The target is a four helix bundle suffix domain-containing protein from Prevotellaceae.

Target sequence: MNVLRRQPNWESLYFYQKSQVLYQLTFIFAKRYLKHGDRTIDQMVQAARSGKQNIVEGSADGVTSMEMEIKLMNVARSSIKELKEDYEDYLVSRQLKLWQKNHPRYARMIDFCKNHNKLEDYQPYFDKWNDEEMANIALSLCHFVDKMMTSYQQNLQKTFVEEGGIKERMTAARLGYRTNQKEEINRLQQENERLQKELEQLKNKKNN

Starting minibinder: QELTPEEKREKAKQAREEVLRAMKNNPEFFKGMTPEDFERKYQGTFDYFRERGVTDEEIAEFRKVFEEIAARQ

Here is the predicted structure of the unmutated complex.
């Protein structure tokens, strides 16, 4: 048994991979460019860490874990938003440029961040990028992580409502599926039953 | 659009209640987790709440709920 080598669905998710990059980048950025003792160091590092860790904790397989995944992802998204604000504030406070469509490197940056998910794709540049470059790369990663996480969370939320039923009476298959997922939480009172359609195949994404 | 500190606090208190409820509804999520594992894995979540004005006493409720769940396993 290798619990540490378990590969929950979340490790294959591109936004999780990008969040790992974002965390490492932020750690390096804060250590390199913020003054020792600056409270912002702790805030940025903890925001990036919270964004990554809550994705990991919310990715456990099984229907009974979907509620935890949704709620922890709300925390993660809030952390990513604050991290984005921190990077923007850094650029403004140092009169550095927030790269937008009119910046000559914007398109290349967006394309790079969109198409690269692994830490190894970014590591060669950690020693080459300056603070403006790192902050703009981090902002691009915040954007993609938030966008992808929002889509994933919305899919989970839809699946959770449909599989939990809206107090619907179920076919034996649907009820059995929810019961197996909910045996650890059988303390809950579930009174509403609805007939269940075969919605698993029609409503599942590959990575549910 | 940036939220005020008070708006952030209110959202954090709501998120705290939602996470606590989700923990109680999903004890299997914590199967096999030691108290030390719990603290390590959720340090970032606790820091998120603390920075938004949730008190250490309010954050301690997460530990109490975890202990209740662990006691049932």
């Amino acid at each position: 048994m290798n619990v540490l080598r378990r590969q929950p669905n979340w490790e294959s998710l591109y936004f999780y991979q990008k969040s790992q990059v974002l965390y490492q980048l932020t750690f390096i950025f804060a250590k390199r460019y913020l003054k020792h003792g600056d409270r912002t160091i702790d805030q940025m590092v903890q925001a990036a860490r919270s964004g990554k860790q809550n994705i990991v904790e919310g990715s456990a397989d099984g229907v009974t874990s979907m509620e935890m995944e949704i709620k922890l992802m709300n925390v993660a998204r809030s952390s990513i938003k604050e991290l984005k604000e921190d990077y923007e504030d850094y650029l403004v406070s140092r009169q550095l440029k927030l790269w937008q469509k009119n910046h000559p490197r914007y398109a290349r940056m967006i394309d790079f961040c969109k198409n690269h998910n692994k830490l190894e794709d970014y590591q060669p540049y950690f020693d080459k990028w300056n603070d403006e470059e790192m902050a703009n790369i981090a902002l691009s990663l915040c954007h993609f992580v938030d966008k992808m996480m929002t889509s994933y969370q919305q899919n989970l939320q839809k699946t959770f409502v449909e599989e939990g039923g809206i107090k619907e009476r179920m076919t034996a298959a649907r009820l059995g599926y929810r019961t197996n997922q909910k045996e650890e939480i059988n303390r809950l009172q579930q009174e509403n039953e609805r007939l269940q359609k075969e919605l698993e195949q029609l409503k599942n994404k590959k990575n549910n | 659009q940036e939220l005020t500190p008070e708006e952030k606090r209110e959202k954090a208190k709501q998120a705290r209640e939602e996470v606590l409820r989700a923990m109680k509804n999903n004890p299997e999520f914590f199967k096999g987790m030691t108290p030390e594992d719990f603290e390590r894995k959720y340090q970032g979540t606790f820091d998120y709440f603390r920075e938004r004005g949730v008190t250490d006493e309010e954050i301690a409720e997460f530990r109490k709920v975890f202990e209740e769940i662990a006691a049932r396993q």

All structures and binding outcomes here are computed predictions, and none has been measured.

## Candidate 1: K24D/N25I/F29Y

The triple change K24D/N25I/F29Y is predicted to impair binding severely. In the binder's first helix, K24 has no stable partner and N25 hydrogen-bonds to target E67, while F29 in the following loop rests against target S65 and M68. Isoleucine cannot make that side-chain bond, but the variant has no reliable placement, and no one change can be blamed.

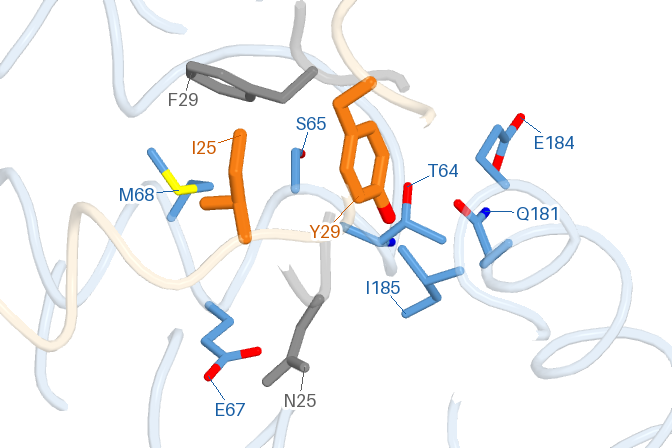
F29Y and N25I overlaid on the earlier pose, with old side chains gray, new ones orange and target residues, including S65, E67 and M68, blue. The close-ups each come from a single predicted structure, whose polar contacts are dashed; the text follows the consensus of the predictions, so the two can differ.

## Candidate 2: T45A

With T45A, in the second helix, the modelled interface deteriorates. Alanine lacks the hydroxyl of binder T45, which hydrogen-bonds to target N54. That bond may matter in the starting design, though the variant's own contacts are uncertain.

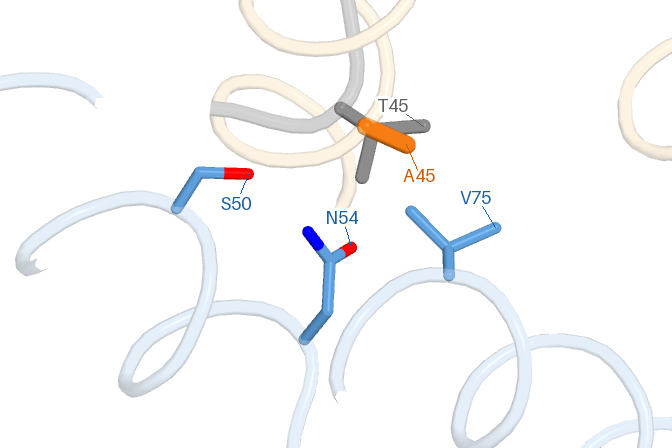
T45A beside target S50, N54 and V75.

## Candidate 3: V19M

V19M is computed to be unfavorable. The binder's valine, in the first helix, lies against target K71. A longer, more flexible methionine may fit there less neatly, but there is no dependable pose to confirm this.

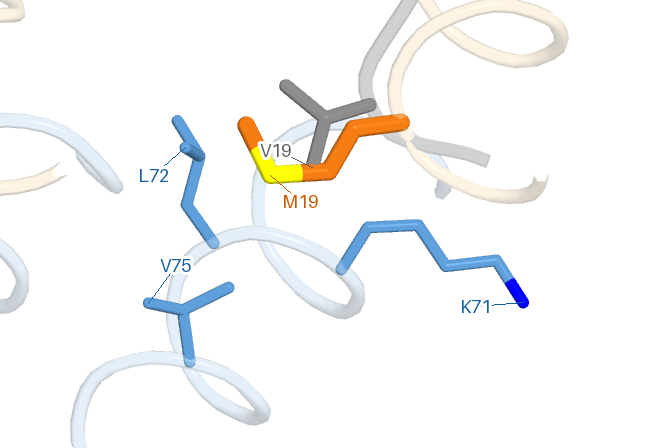
V19M with target K71, L72 and V75.

## Candidate 4: A22M

A22M is expected to hurt binding badly. This first-helix alanine sits against target E67 and M68. The variant cannot be placed with confidence, but where a methyl group already reaches the target, a long side chain plausibly pushes the surfaces apart.

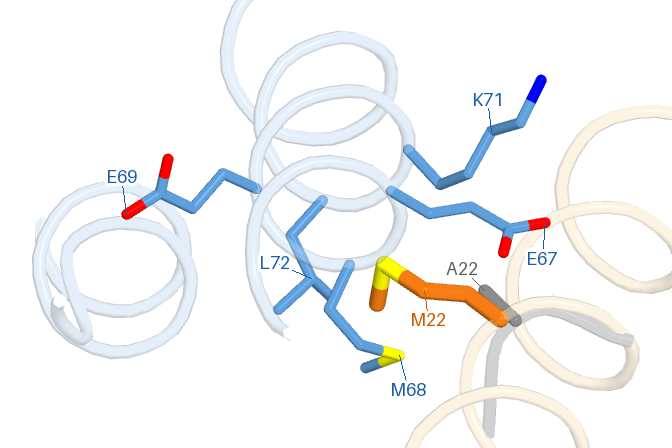
A22M overlaid on the earlier pose, near target E67, M68 and K71.

## Candidate 5: N26M

The loop change N26M is predicted to impair binding. Binder N26 hydrogen-bonds to target E67 and touches target M68. Methionine offers nonpolar contact but no amide, so a lost hydrogen bond is a possible cause, although the new arrangement is unresolved.

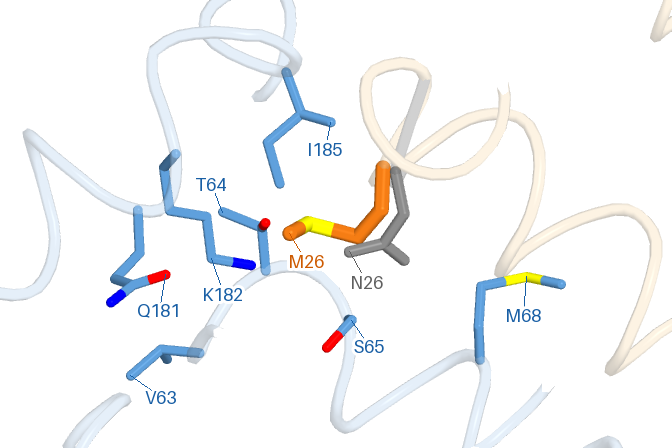
N26M overlaid on the earlier pose, near target T64, S65 and M68.

## Candidate 6: T45Q

T45Q leaves predicted binding about the same. Glutamine keeps the hydrogen bond to target N54 and also leans against it, suggesting that one polar side chain can stand in for another here. Elsewhere, binder F30 and G44 gain contacts while binder K41 loses its contact with target E57. The change is not kept.

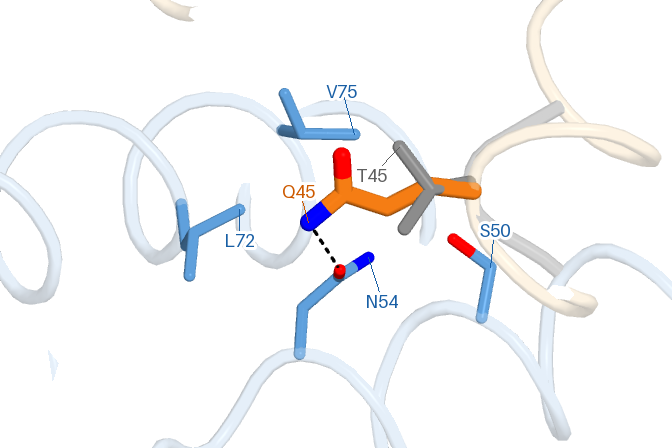
T45Q among target S50, N54, L72 and V75.

## Candidate 7: E28V/T45S/D47P

Together, E28V/T45S/D47P are computed to be unfavorable. Binder E28, in the loop, and D47, in the second helix, only graze target T64 and Q46 respectively, whereas T45 bonds to target N54. Serine retains a hydroxyl, and proline tends to disrupt helices, but with combined changes and an uncertain pose the cause stays open.

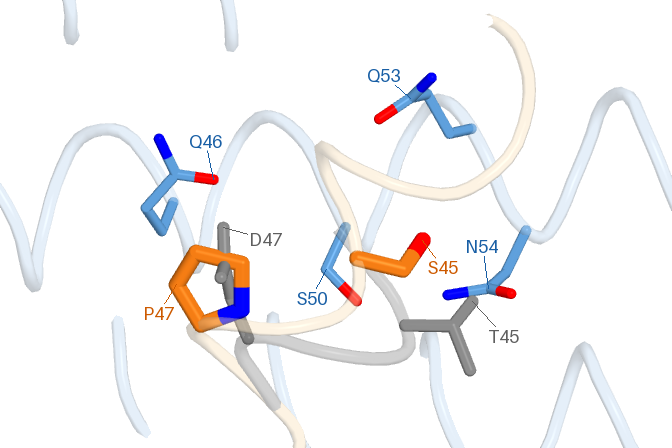
T45S and D47P overlaid on the earlier pose, with target Q46, S50, Q53 and N54.

## Candidate 8: K8Y

The modelled interface deteriorates with K8Y. From the first helix, binder K8 forms salt bridges with target E82 and E85. Where the tyrosine settles is unclear, but removing a positive charge from this acidic patch probably explains the loss.

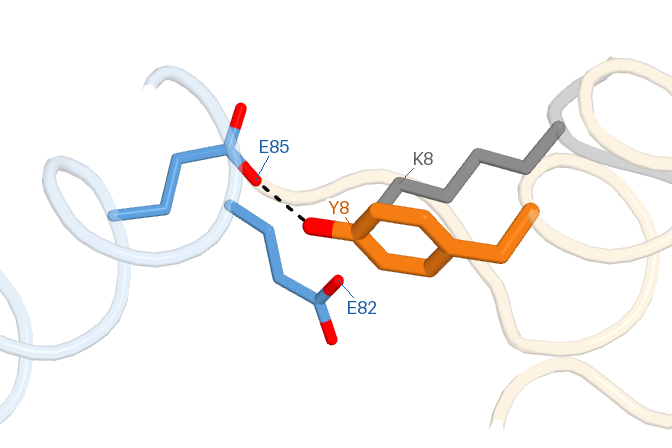
K8Y with target E82 and E85.

## Candidate 9: K41T

K41T is expected to hurt binding. The binder's lysine, in the second helix, lies along target E57. A short, neutral threonine may lack the reach or charge to suit that glutamate, though no trustworthy pose shows it.

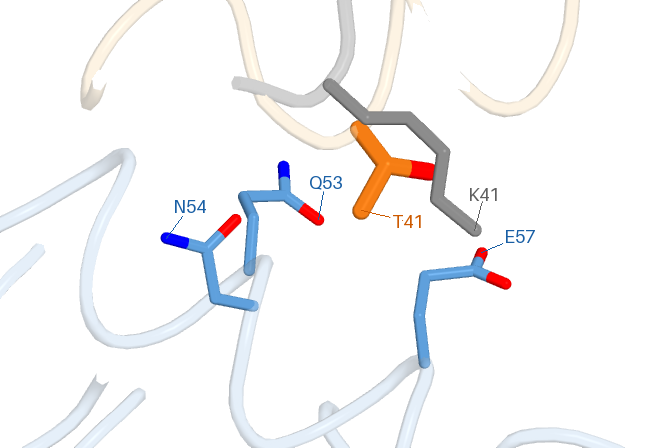
K41T near target Q53, N54 and E57.

## Candidate 10: A22F/F29L/E51Q

A22F/F29L/E51Q is predicted to impair binding, so the start remains the best design so far. Binder A22 and F29 both contact target M68, and E51, in the second helix, brushes target Q43 and Q46. Crowding at position 22 would agree with A22M, but the new contacts are uncertain and the effects cannot be separated.

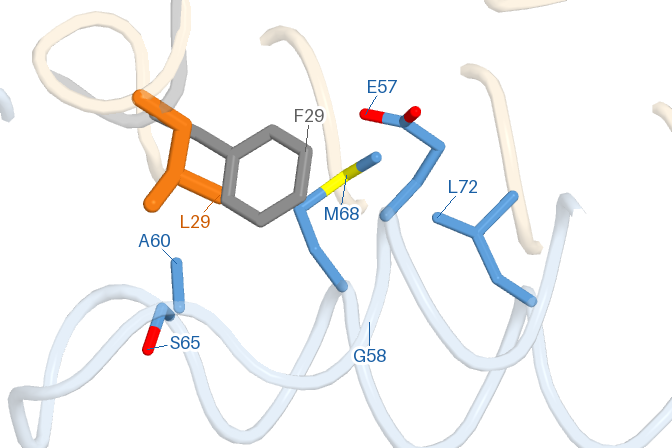
F29L overlaid on the earlier pose, near target S65, M68 and L72.

## Candidate 11: E2H

With E2H, in the N-terminal loop, the modelled interface improves. The binder's glutamate puts a negative charge close to target E85. Histidine stays against E85, presumably without the repulsion, and adds a hydrogen bond to target D89. Farther away, binder F29 meets target T64, and the backbone of binder G44 bonds to target Q53. This becomes the best design so far.

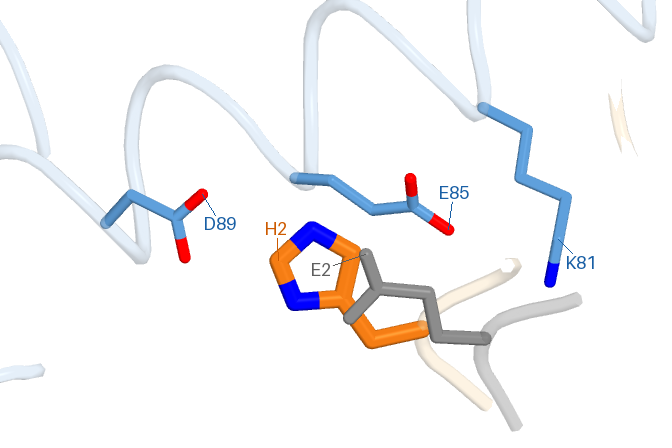
E2H with target K81, E85 and D89.

## Candidate 12: E51R

Added to E2H, E51R is computed to be favorable. The binder's glutamate simply rests on target Q43. Arginine stretches across target Q46 and A47, hydrogen-bonds to the Q46 backbone and to target S50 and S79, and forms a salt bridge with target E82. Its length and positive charge seem to suit this polar site, outweighing some packing lost at binder K8, V19 and Y42. The change is carried forward.

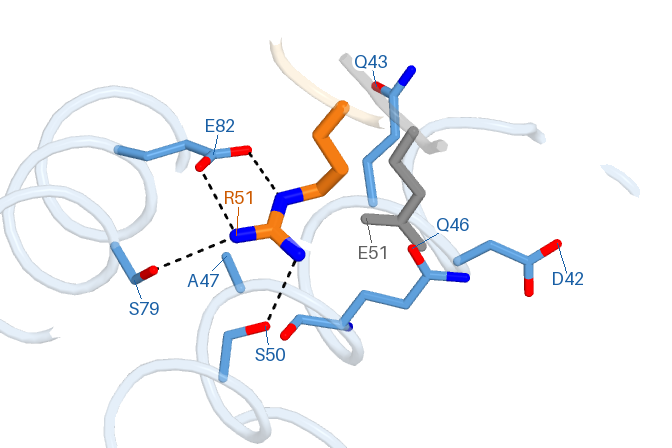
E51R among target Q46, A47, S50, S79 and E82.

## Candidate 13: Q14I

Q14I makes little difference to predicted binding and is set aside. Neither side chain at this first-helix position holds a lasting contact with the target, which probably explains the indifference.

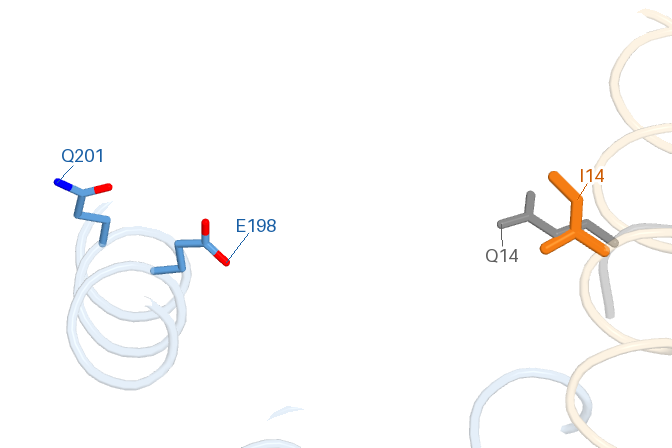
Q14I with target E198 and Q201.

## Candidate 14: R52N

R52N, in the second helix, is expected to help binding. In the best design so far, binder R52 hydrogen-bonds to target S78, and asparagine bonds to target E82 instead. Binder Y48 also comes against E82, and the backbone of binder L3 bonds to target E85, although binder D47 loses its salt bridge with target R49. With binder R51 already pairing with E82, a compact, neutral neighbor may fit better than another arginine. R52N joins E2H/E51R.

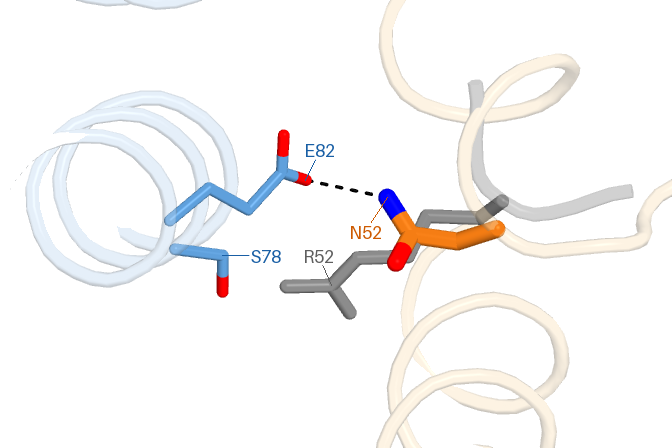
R52N beside target S78 and E82.

## Candidate 15: T45A

On this background, T45A is computed to be roughly neutral and is not kept. Binder T45 bonds to target N54 and E57 and touches target L72, while alanine makes only a backbone hydrogen bond to N54. Renewed packing of binder V19 against target K71, and of binder Y42 against L72, may compensate. The contrast with candidate 2 shows that a change's predicted cost can depend on the rest of the binder.

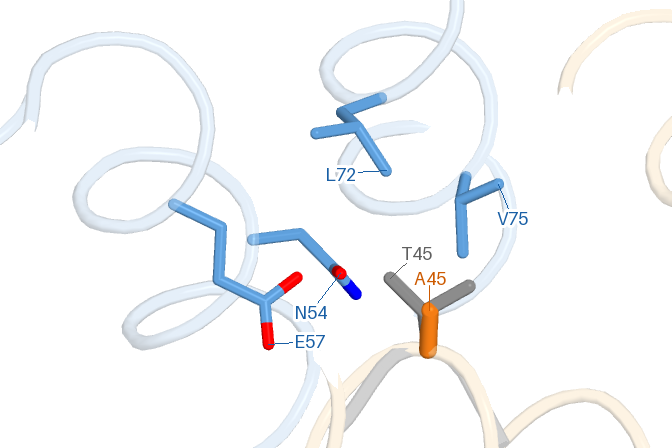
T45A with target N54, E57, L72 and V75.

## Candidate 16: Q1S

The modelled interface holds steady with Q1S. The binder's terminal glutamine skims target K81 and E85, and serine makes a backbone hydrogen bond to K81. A bond at a potentially mobile chain end may be worth little, and the change is dropped.

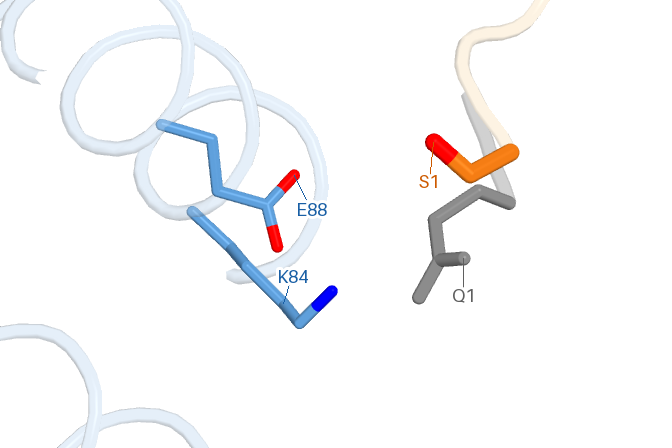
Q1S near target K84 and E88.

## Candidate 17: A15N/Y42F/T45A

A15N/Y42F/T45A is predicted to improve binding. In the first helix, binder A15 hardly reaches target V75, whereas asparagine sits against it and hydrogen-bonds to target S78. In the second, binder Y42 contacts target E57 and bonds to its backbone, while phenylalanine, lacking the hydroxyl, settles against the nonpolar target M68 and L72. Binder A45 again bonds to target N54 through its backbone.

Because T45A alone is neutral on this background, the gain probably involves A15N, Y42F or both, but neither is tested separately. All three changes are kept.

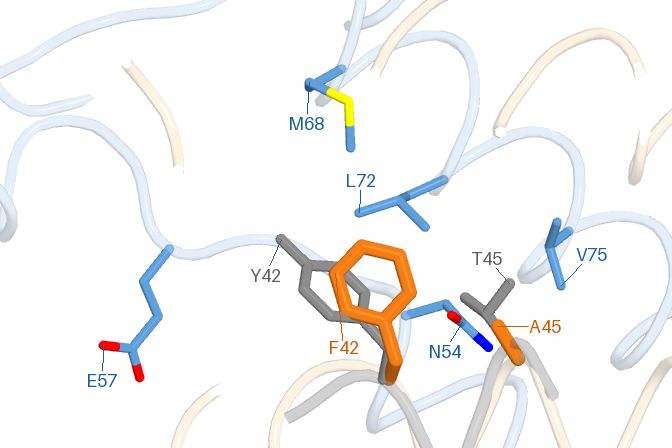
T45A and Y42F with target N54, E57, M68, L72 and V75.

## Candidate 18: V19Y/N25H/F49Y

With V19Y/N25H/F49Y, the modelled interface deteriorates sharply. Binder Y19 keeps valine's contacts with target K71 and L72 and adds target M68, but binder H25 loses asparagine's hydrogen bond to target E67. Position 49, in the second helix, scarcely meets target V75 either way. Binder H2, L3 and N15 also lose interactions, so added bulk may shift the binder, though no single change is isolated. None is kept.

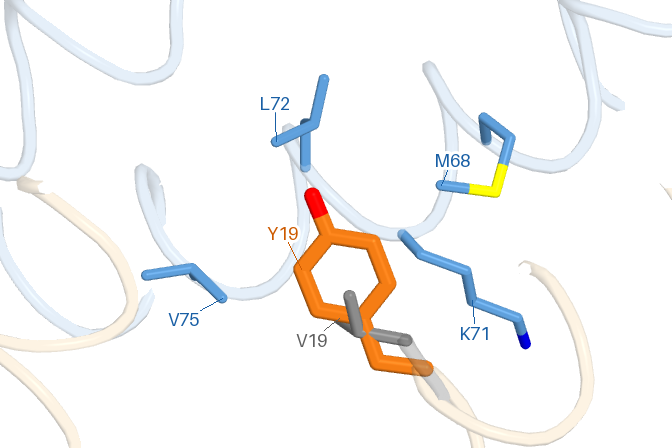
V19Y among target M68, K71, L72 and V75.

## The overall best design

Candidate 17 ranks highest. It carries E2H/A15N/Y42F/T45A/E51R/R52N, has a confidently modelled interface and is predicted to bind far better than the start.

Final sequence: QHLTPEEKREKAKQNREEVLRAMKNNPEFFKGMTPEDFERKFQGAFDYFRRNGVTDEEIAEFRKVFEEIAARQ

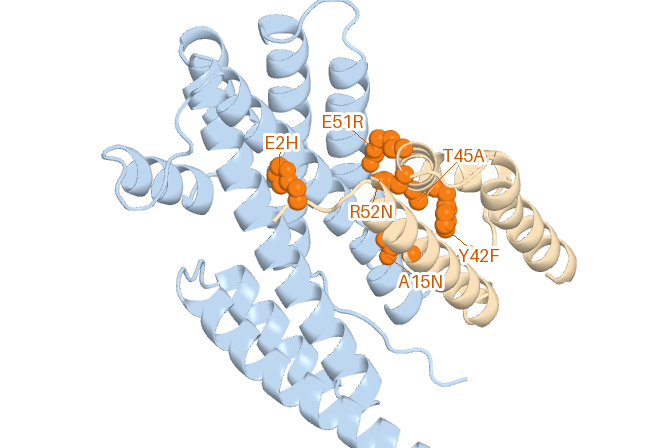
The final complex, with the target pale blue, the binder pale orange and side chains that differ from the start as orange spheres.

## What the target wants

Along the target's acidic stretch of E82, E85, E88 and D89, the predictions favor positive or neutral polar binder residues: histidine at 2, lysine at 8, arginine at 51 and asparagine at 52. Placement appears to matter as much as charge, since arginine is favored at 51 but then gives way to asparagine next door.

Around target M68, K71, L72 and V75, they favor closely fitted nonpolar and aromatic side chains, supplied by binder V19, A22, M23, F29, F30, F42 and Y48. Polar partners border this patch: binder N15 for target S78, binder E18 for target K71, and binder N25 and N26 for target E67. Binder position 45 accepts threonine or glutamine in the starting design, and alanine once positions 2, 51 and 52 have changed.

The predictions argue against glutamate at binder positions 2 and 51, larger side chains at 19 and especially 22, and giving up K8, N26 or K41, at least for the replacements tried.